The surface covered by this nanobody lay in the C-terminal half of a ComEC/Rec2 family competence protein from Bacilli. It took in several loops, the ends of helices and the edge of a β-sheet, and it mixed charged and amide side chains with patches of hydrocarbon. Nothing here was measured: the structures and outcomes alike came from computational prediction.

Target sequence: MKTIDYLILTHFDKDHVGGADTVLNEVEVLHVITPNYESDRKEYKEYLEAVEAHEIFPIKLTNVFHFNLGSAEFTINPPLKDTYSGDNDYSLVMSVKHGKNSFLFAGDAEEERLTELIESGNLEHTFLKVPHHGRYNDKSSEFFNSIQPNYAVITSSDKHPEEKEVVDALKQLGTEIFVTRNGDIFISSDGESLRITQYQ

Starting nanobody sequence: QVQLVESGGGLVQAGGTLKLSCAASGSISSLNRMAWYRQAPGKQRELVASIRINGTLYYADSVKGRFTISKDNAENTLYLRMNSLKPEDTAVYYCKADEIERSELEHYWGQGTQVTVSS

The predicted pose of the binder on its target:
């Protein structure tokens, strides 16, 4: 039987909470982890109906949450404020440690959330999944500088490509950049080394 | 296959100066990044300073203006000159090198050298 240990919703915009009800109806989900806010979106209400139907109590994070899967250590950092100007800044930010490798997934975090992350410290990571599909804001350069990544992946499309300012800021750091619009990106870690390959 | 050995740590009074060295077993000119980290008792290891193959320098805010990272490719040695030392600089200092070859990143760490700054 299909079972998922953790379903993590970074925030509740349509693209991120849409389809959560389908996952909940089709697979056994042991834990649901979300930021601590509510949304008016139809997709969020559909999600709420699904969690109620399956008698799941989501963990609405107000504090850092830790869990392990095998030898990988996961840390979920919730937003620090009660309210933000938009859904993107409610993003949960996930850090994964696997031996000598570390991975940061910053959701769609924008200026307000990035400021919080920078001020919290301890941001250095081997790998960065670039927030907000590679859109640039006034905190982007400082955020990347705080991370000092060896590798960065940008999830972008031909219709909505990554912004030049993001690419330039990462190149300034010497970061090797991969964009998903150029083909599938495969990343493997054995805890000692990290391999990234891209197929076109 | 790069071995890193730190030296130059010790006990020093506040306001003093130390120079740490990290001797590498092979060429450092092609390493993508070299860095100094430190770990104080009960704290997480933190990045102090780094130098990338393209010459880009980074310094943590806590050490800017006081510490200088440099490397000598001929001697295969990374340095950290620490001026105006404070008790909060007390930590084990680690040398790190990052090498990327054929799409594979390798991490190399030294064993660390103790720096103790007395008030």
């Amino acid at each position: 039987m299909k079972t998922i240990d953790y379903l993590i919703l970074t925030h509740f915009d349509k693209d991120h909470v849409g389809g959560a009800d389908t996952v909940l109806n089709e697979v056994e989900v042991l834990h649901v982890i979300t930021p601590n806010y509510e949304s008016d979106r139809k997709e969020y209400k559909e999600y709420l109906e699904a969690v109620e139907a399956h008698e799941i109590f989501p963990i609405k994070l107000t504090n850092v949450f830790h869990f392990n899967l095998g030898s990988a250590e996961f840390t979920i950092n919730p937003p620090l404020k009660d309210t933000y100007s938009g859904d993107n800044d409610y993003s949960l930010v996930m850090s994964v440690k696997h031996g000598k490798n570390s991975f940061l997934f910053a959701g769609d975090a924008e200026e307000e959330r990035l400021t919080e992350l920078i001020e919290s410290g301890n941001l250095e990571h081997t790998f960065l999944k670039v927030p907000h599909h590679g859109r640039y804001n006034d905190k982007s350069s400082e955020f990347f500088n705080s991370i000092q990544p060896n590798y960065a992946v940008i999830t972008s499309s031909d219709k909505h490509p990554e912004e030049k300012e993001v690419v330039d800021a990462l190149k300034q750091l010497g970061t090797e950049i991969f964009v998903t619009r150029n083909g599938d990106i495969f990343i493997s870690s054995d805890g000692e080394s990290l391999r990234i390959t891209q197929y076109q | 296959q790069v071995q890193l050995v730190e030296s130059g740590g010790g006990l020093v009074q506040a306001g003093g100066t130390l120079k740490l060295s990290c001797a590498a077993s092979g060429s450092i000119s092609s390493l993508n990044r070299m860095a100094w980290y430190r770990q104080a008792p009960g704290k997480q290891r933190e990045l102090v300073a780094s130098i990338r193959i393209n010459g880009t320098l980074y310094y943590a805010d806590s050490v800017k203006g006081r510490f200088t990272i440099s490397k000598d490719n001929a001697e295969n040695t990374l340095y950290l000159r620490m001026n105006s030392l404070k008790p909060e600089d007390t930590a084990v200092y680690y040398c790190k090198a990052d090498e990327i070859e054929r799409s594979e990143l390798e991490h190399y760490w030294g064993q660390g050298t103790q720096v103790t700054v007395s008030s």

Residues are numbered sequentially along each chain, without an antibody numbering scheme. In the starting model, the binder's CDR1 and framework met target Glu124, CDR2 lay against the region around Gln148 and Leu173, and CDR3 ran alongside the strand bearing Leu194 and Ile196. Each candidate was made from the best design so far, called the parent, and compared with it.

The first candidate changed binder arginine 33 to phenylalanine. This CDR1 arginine formed a salt bridge with target Glu124. Predicted affinity fell sharply relative to the parent, and the edit was dropped. The variant could not be placed reliably on the target. A phenyl ring offers a carboxylate neither charge nor hydrogen bonds, so the lost ion pair was the likely cause.

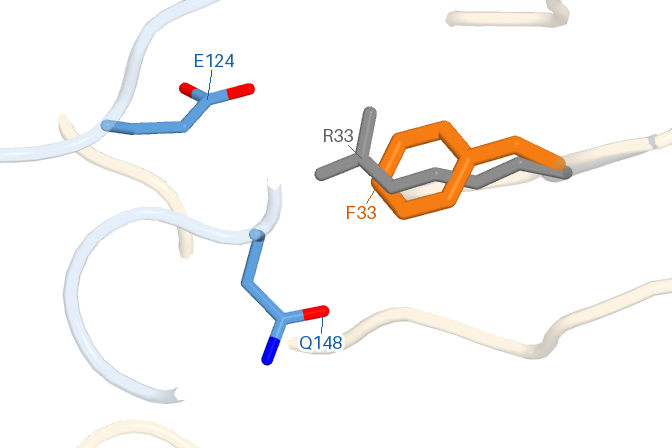
Arginine 33 to phenylalanine, overlaid on the parent's pose near Glu124 and Gln148, with the old side chain gray, the new one orange and target residues blue. These views use one predicted model apiece and draw its polar contacts as dashes; the text follows the consensus of the predictions, so the two can differ.

In CDR2, binder tyrosine 58 to phenylalanine removed the hydroxyl from a ring that rested against target Asn145 and Gln148. Computationally, this candidate bound comparably to the parent, which was retained. Phenylalanine touched the same residues, suggesting that the ring made the useful contact and the hydroxyl added little.

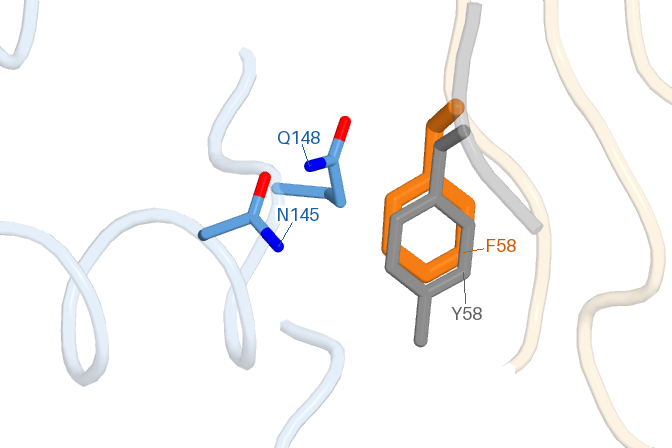
Tyrosine 58 to phenylalanine, with target Asn145 and Gln148.

Binder histidine 107 to phenylalanine altered a CDR3 residue that lay against target Lys100 and hydrogen-bonded to its backbone and to Asn101. Engagement with the target likely faded a great deal, and the parent stood. No dependable pose emerged. Phenylalanine keeps a flat ring but lacks the imidazole nitrogens, so the site probably required polar bonding as well as shape.

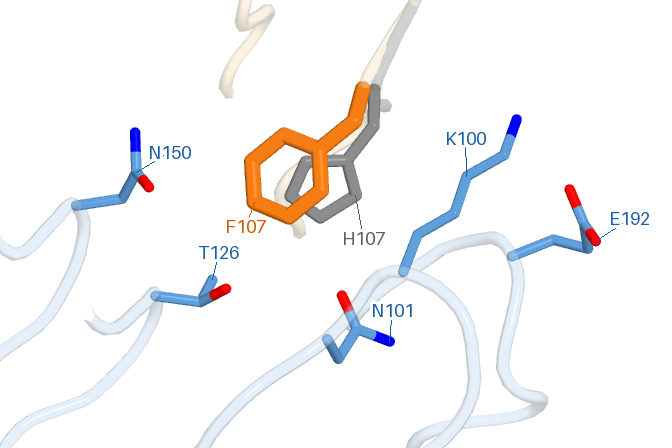
Histidine 107 to phenylalanine, overlaid on the parent's pose near target Lys100 and Asn101.

Binder tyrosine 58 to valine put a short, branched side chain in place of the ring beside target Asn145 and Gln148. The candidate showed a loss in predicted affinity and was set aside. Its position on the target was uncertain. Since phenylalanine had been tolerated, valine probably lacked the reach and flat face needed to cover these amide side chains.

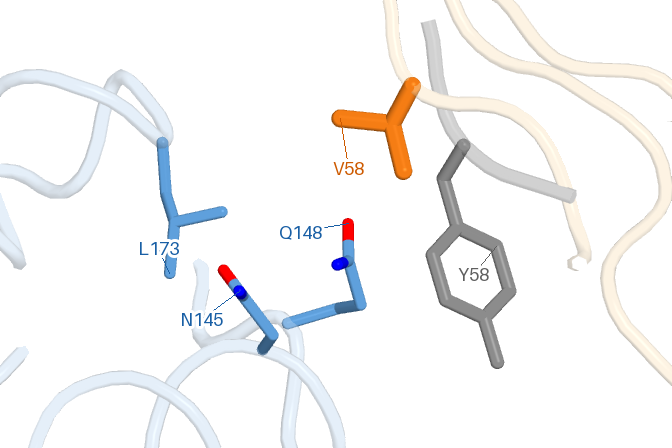
Tyrosine 58 to valine, with target Asn145, Gln148 and Leu173.

Binder isoleucine 100 to threonine changed the CDR3 side chain that leaned on target Tyr151. Judged against the parent, it conferred greatly diminished binding in the model and was not kept. The prediction settled on no trustworthy arrangement. Threonine is also β-branched but is smaller and polar, which pointed to a need for hydrocarbon against the tyrosine ring.

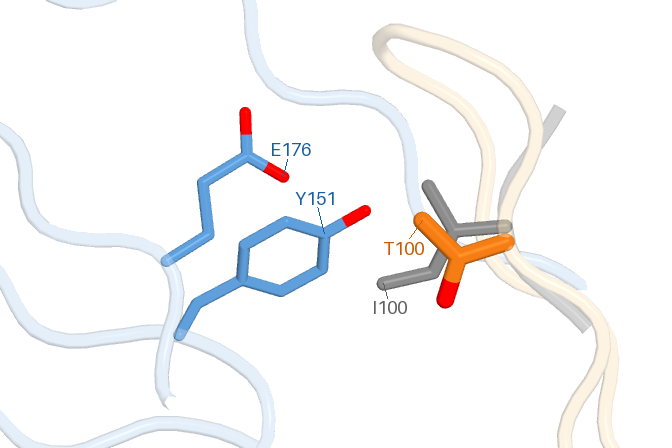
Isoleucine 100 to threonine, overlaid on the parent's pose near target Tyr151 and Glu176.

Binder glutamate 104 to isoleucine replaced a CDR3 residue that touched target Ser193 and Arg195, hydrogen-bonding to the serine and forming a salt bridge with the arginine. Predicted affinity increased, and this candidate became the parent. Isoleucine gave up the polar bonds and simply lay against Arg195. An exposed salt bridge can be worth little because water competes for both partners. A β-branched residue also favors an extended backbone, which may have steadied CDR3 along the target strand.

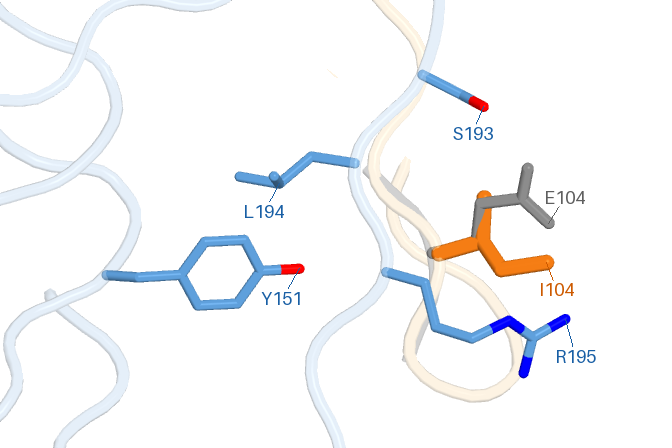
Glutamate 104 to isoleucine, with target Tyr151, Ser193, Leu194 and Arg195.

Next door, binder serine 103 to glycine removed the side chain from a residue whose backbone hydrogen-bonded to that of target Ile196. In the calculation, the candidate bound about as well as the parent, so serine stayed. The backbone bond survived, and binder Leu47 in the framework gained a contact with target Gln148. The serine side chain appeared dispensable, as expected for a main-chain interaction.

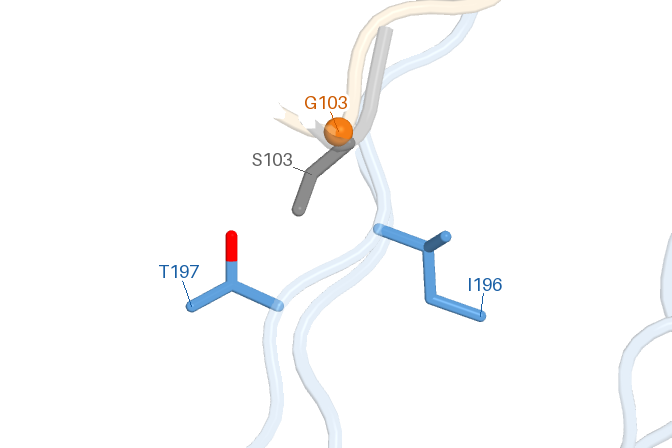
Serine 103 to glycine, with target Ile196 and Thr197.

Another candidate combined binder tyrosine 58 to aspartate with histidine 107 to arginine. The tyrosine had covered target Asn145 and Gln148, while the histidine had bonded to Lys100 and Asn101. Engagement likely weakened severely, and neither edit was carried forward. The model gave no reliable placement. Aspartate removed the aromatic face, and arginine brought a long cation close to a lysine, but the blame could not be divided between them.

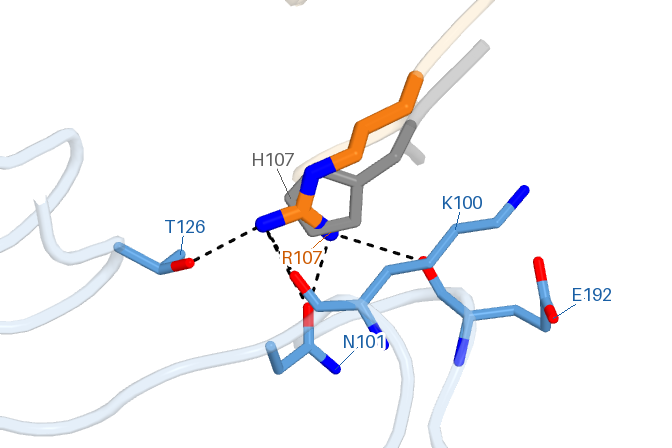
Histidine 107 to arginine, with target Lys100, Asn101, Thr126 and Glu192.

Binder threonine 56 to alanine was then paired with tyrosine 58 to phenylalanine, both in CDR2. The threonine had hydrogen-bonded to the backbone of target Gln172, and the tyrosine had touched Asn145 and Gln148. The pair brought a gain in predicted affinity, and both edits entered the new parent. Ala56 now nestled against target Leu173, while Phe58 kept only the Gln148 contact. A small nonpolar group may have let the loop settle against the leucine. The neutral result for phenylalanine on an earlier parent hinted that alanine mattered, but alanine was never tried alone, so the gain belonged to the pair.

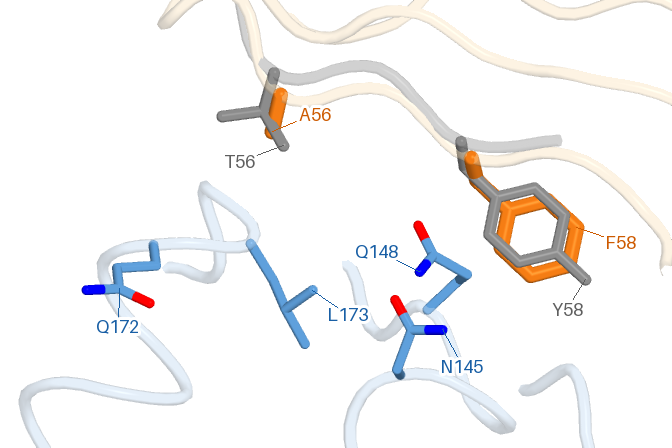
Threonine 56 to alanine and tyrosine 58 to phenylalanine, with target Asn145, Gln148, Gln172 and Leu173.

Binder leucine 105 to phenylalanine enlarged a CDR3 side chain that sat among target Asn150, Tyr151 and Leu194, with its backbone hydrogen-bonded to that of Leu194. The edit conferred much poorer modelled binding than the parent's and was discarded. No credible pose was found. The rigid ring probably did not fit a space that suited leucine, and crowding there could also have disturbed the backbone pairing.

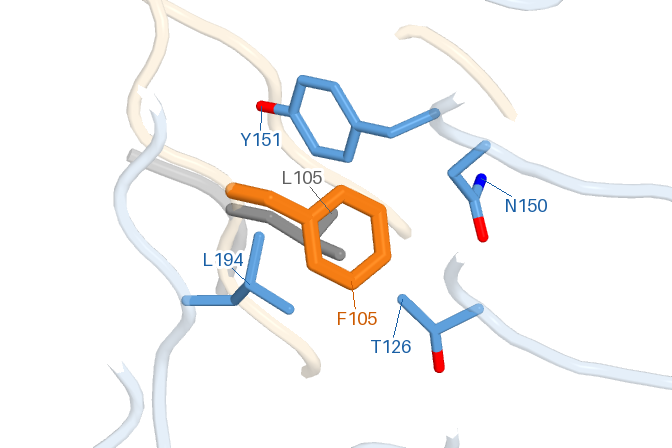
Leucine 105 to phenylalanine, with target Thr126, Asn150, Tyr151 and Leu194.

Binder leucine 105 to aspartate introduced a charge at the same site among target Asn150, Tyr151 and Leu194. Predicted affinity decreased steeply, and leucine was kept. The complex was again poorly defined. Burying a carboxylate beside nonpolar groups is costly, and the two substitutions together implied that both shape and hydrophobicity mattered here.

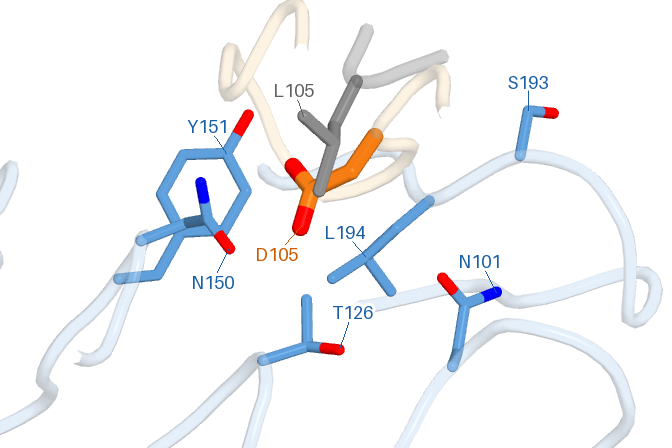
Leucine 105 to aspartate, overlaid on the parent's pose near target Asn150, Tyr151 and Leu194.

Binder histidine 107 to aspartate exchanged the imidazole that bonded to target Lys100 and Asn101 for a carboxylate. Computationally, the candidate compared very unfavorably with the parent, which remained in place. It had no well-supported binding position. Although an acid might seem a natural partner for lysine, the histidine's bond had been to the lysine backbone. Aspartate is shorter and cannot donate a hydrogen bond, a deficiency shared with phenylalanine that may explain both results.

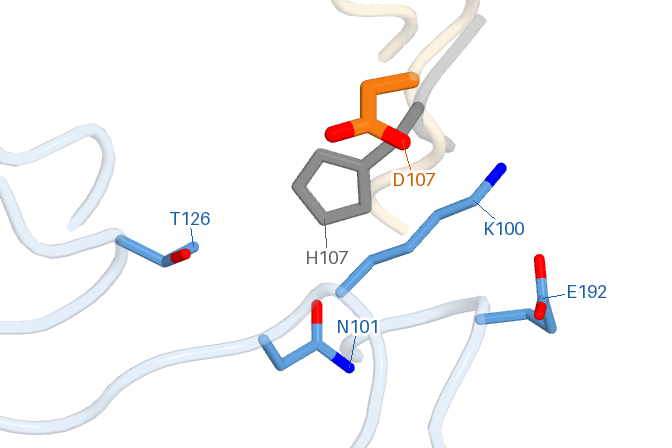
Histidine 107 to aspartate, with target Lys100, Asn101, Thr126 and Glu192.

Binder isoleucine 104 to leucine moved the branch point of the side chain lying against target Arg195. Engagement likely declined, so isoleucine was retained. Leucine touched Ser193 as well as Arg195, and the contacts therefore did not explain the loss. Neither leucine nor glutamate is β-branched, consistent with the inference that isoleucine helped through backbone preference more than through hydrophobicity alone.

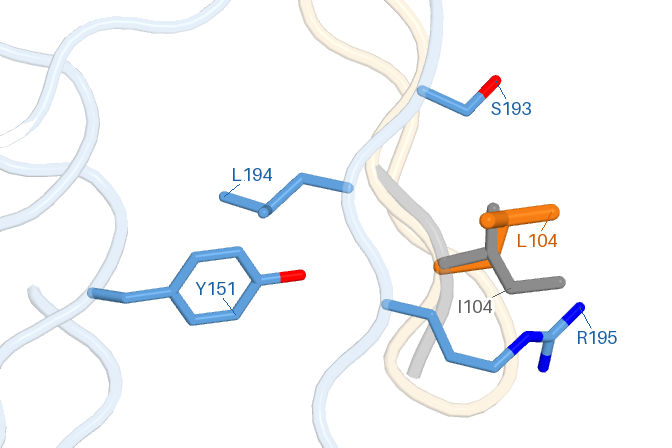
Isoleucine 104 to leucine, with target Tyr151, Ser193, Leu194 and Arg195.

Binder serine 103 to glycine was tried again, now on the parent carrying Ala56 and Phe58, where the serine still paired its backbone with target Ile196. This time the edit gave a gain in predicted affinity, and the candidate became the parent. Glycine made the same backbone bond, so the contacts offered no explanation. Its flexibility may have been useful only after CDR2 changed, or the difference from the earlier attempt may have reflected variability in the predictions.

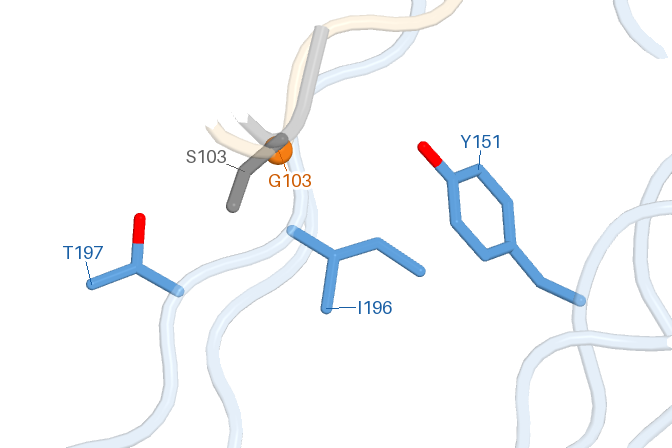
Serine 103 to glycine, with target Tyr151, Ile196 and Thr197.

Binder arginine 102 to glutamate reversed the charge of a CDR3 residue that had no persistent contact with the target. Judged against the parent, it conferred no appreciable change in predicted binding and was not adopted. Glutamate likewise found no lasting partner, although binder Gly103 gained a backbone hydrogen bond to target Tyr151. The side chain at position 102 probably faced solvent, where its charge mattered little.

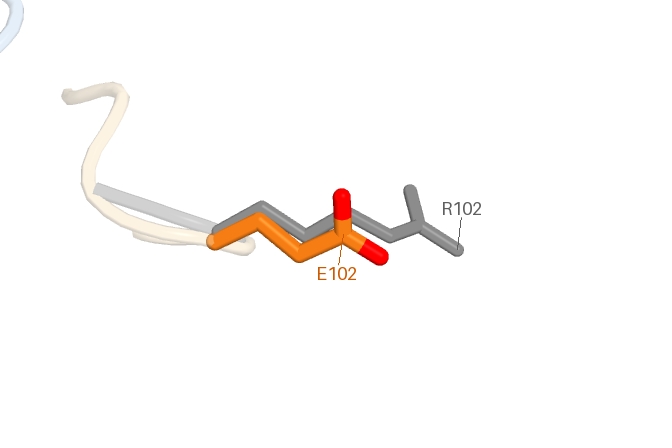
Arginine 102 to glutamate, with no target residue close enough to be drawn.

The best design overall carried threonine 56 to alanine, tyrosine 58 to phenylalanine, serine 103 to glycine and glutamate 104 to isoleucine. It was predicted to bind far better than the starting nanobody, with a confidently modelled interface.

Final nanobody sequence: QVQLVESGGGLVQAGGTLKLSCAASGSISSLNRMAWYRQAPGKQRELVASIRINGALFYADSVKGRFTISKDNAENTLYLRMNSLKPEDTAVYYCKADEIERGILEHYWGQGTQVTVSS

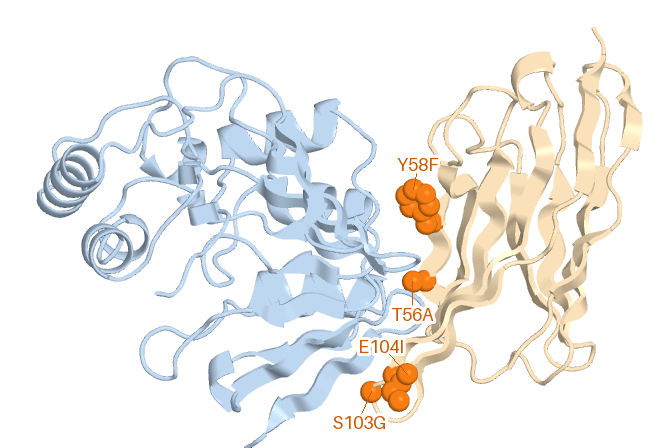
The final complex, with the target pale blue, the binder pale orange and the side chains that differ from the start as orange spheres.

For this target, the predictions favored a CDR3 that paired its backbone with target Leu194 and Ile196. Along that loop they preferred a hydrophobic Ile100 against target Tyr151, a closely fitting Leu105 among Asn150, Tyr151 and Leu194, and a hydrogen-bonding His107 beside Lys100 and Asn101. Binder position 104 did best with β-branched isoleucine against target Arg195, glycine at 103 was neutral or helpful depending on the parent, and position 102 accepted either charge.

Outside CDR3, the models favored binder Arg33 as a counter-charge for target Glu124 and an aromatic ring at 58 over Gln148, with Phe58 best accompanied by a small Ala56 beside Leu173. Binder Tyr37 and Leu47 also met target Glu124, Arg52 and Asn54 bonded to the target backbone, and Asp98 and Glu106 bonded to Asn150 and Ser193, but none of these was varied. The changes to avoid, as predicted, were removing the charge at binder position 33, losing the ring at 58, placing a smaller polar residue at 100, using leucine at 104, adding bulk or charge at 105, and replacing the histidine at 107.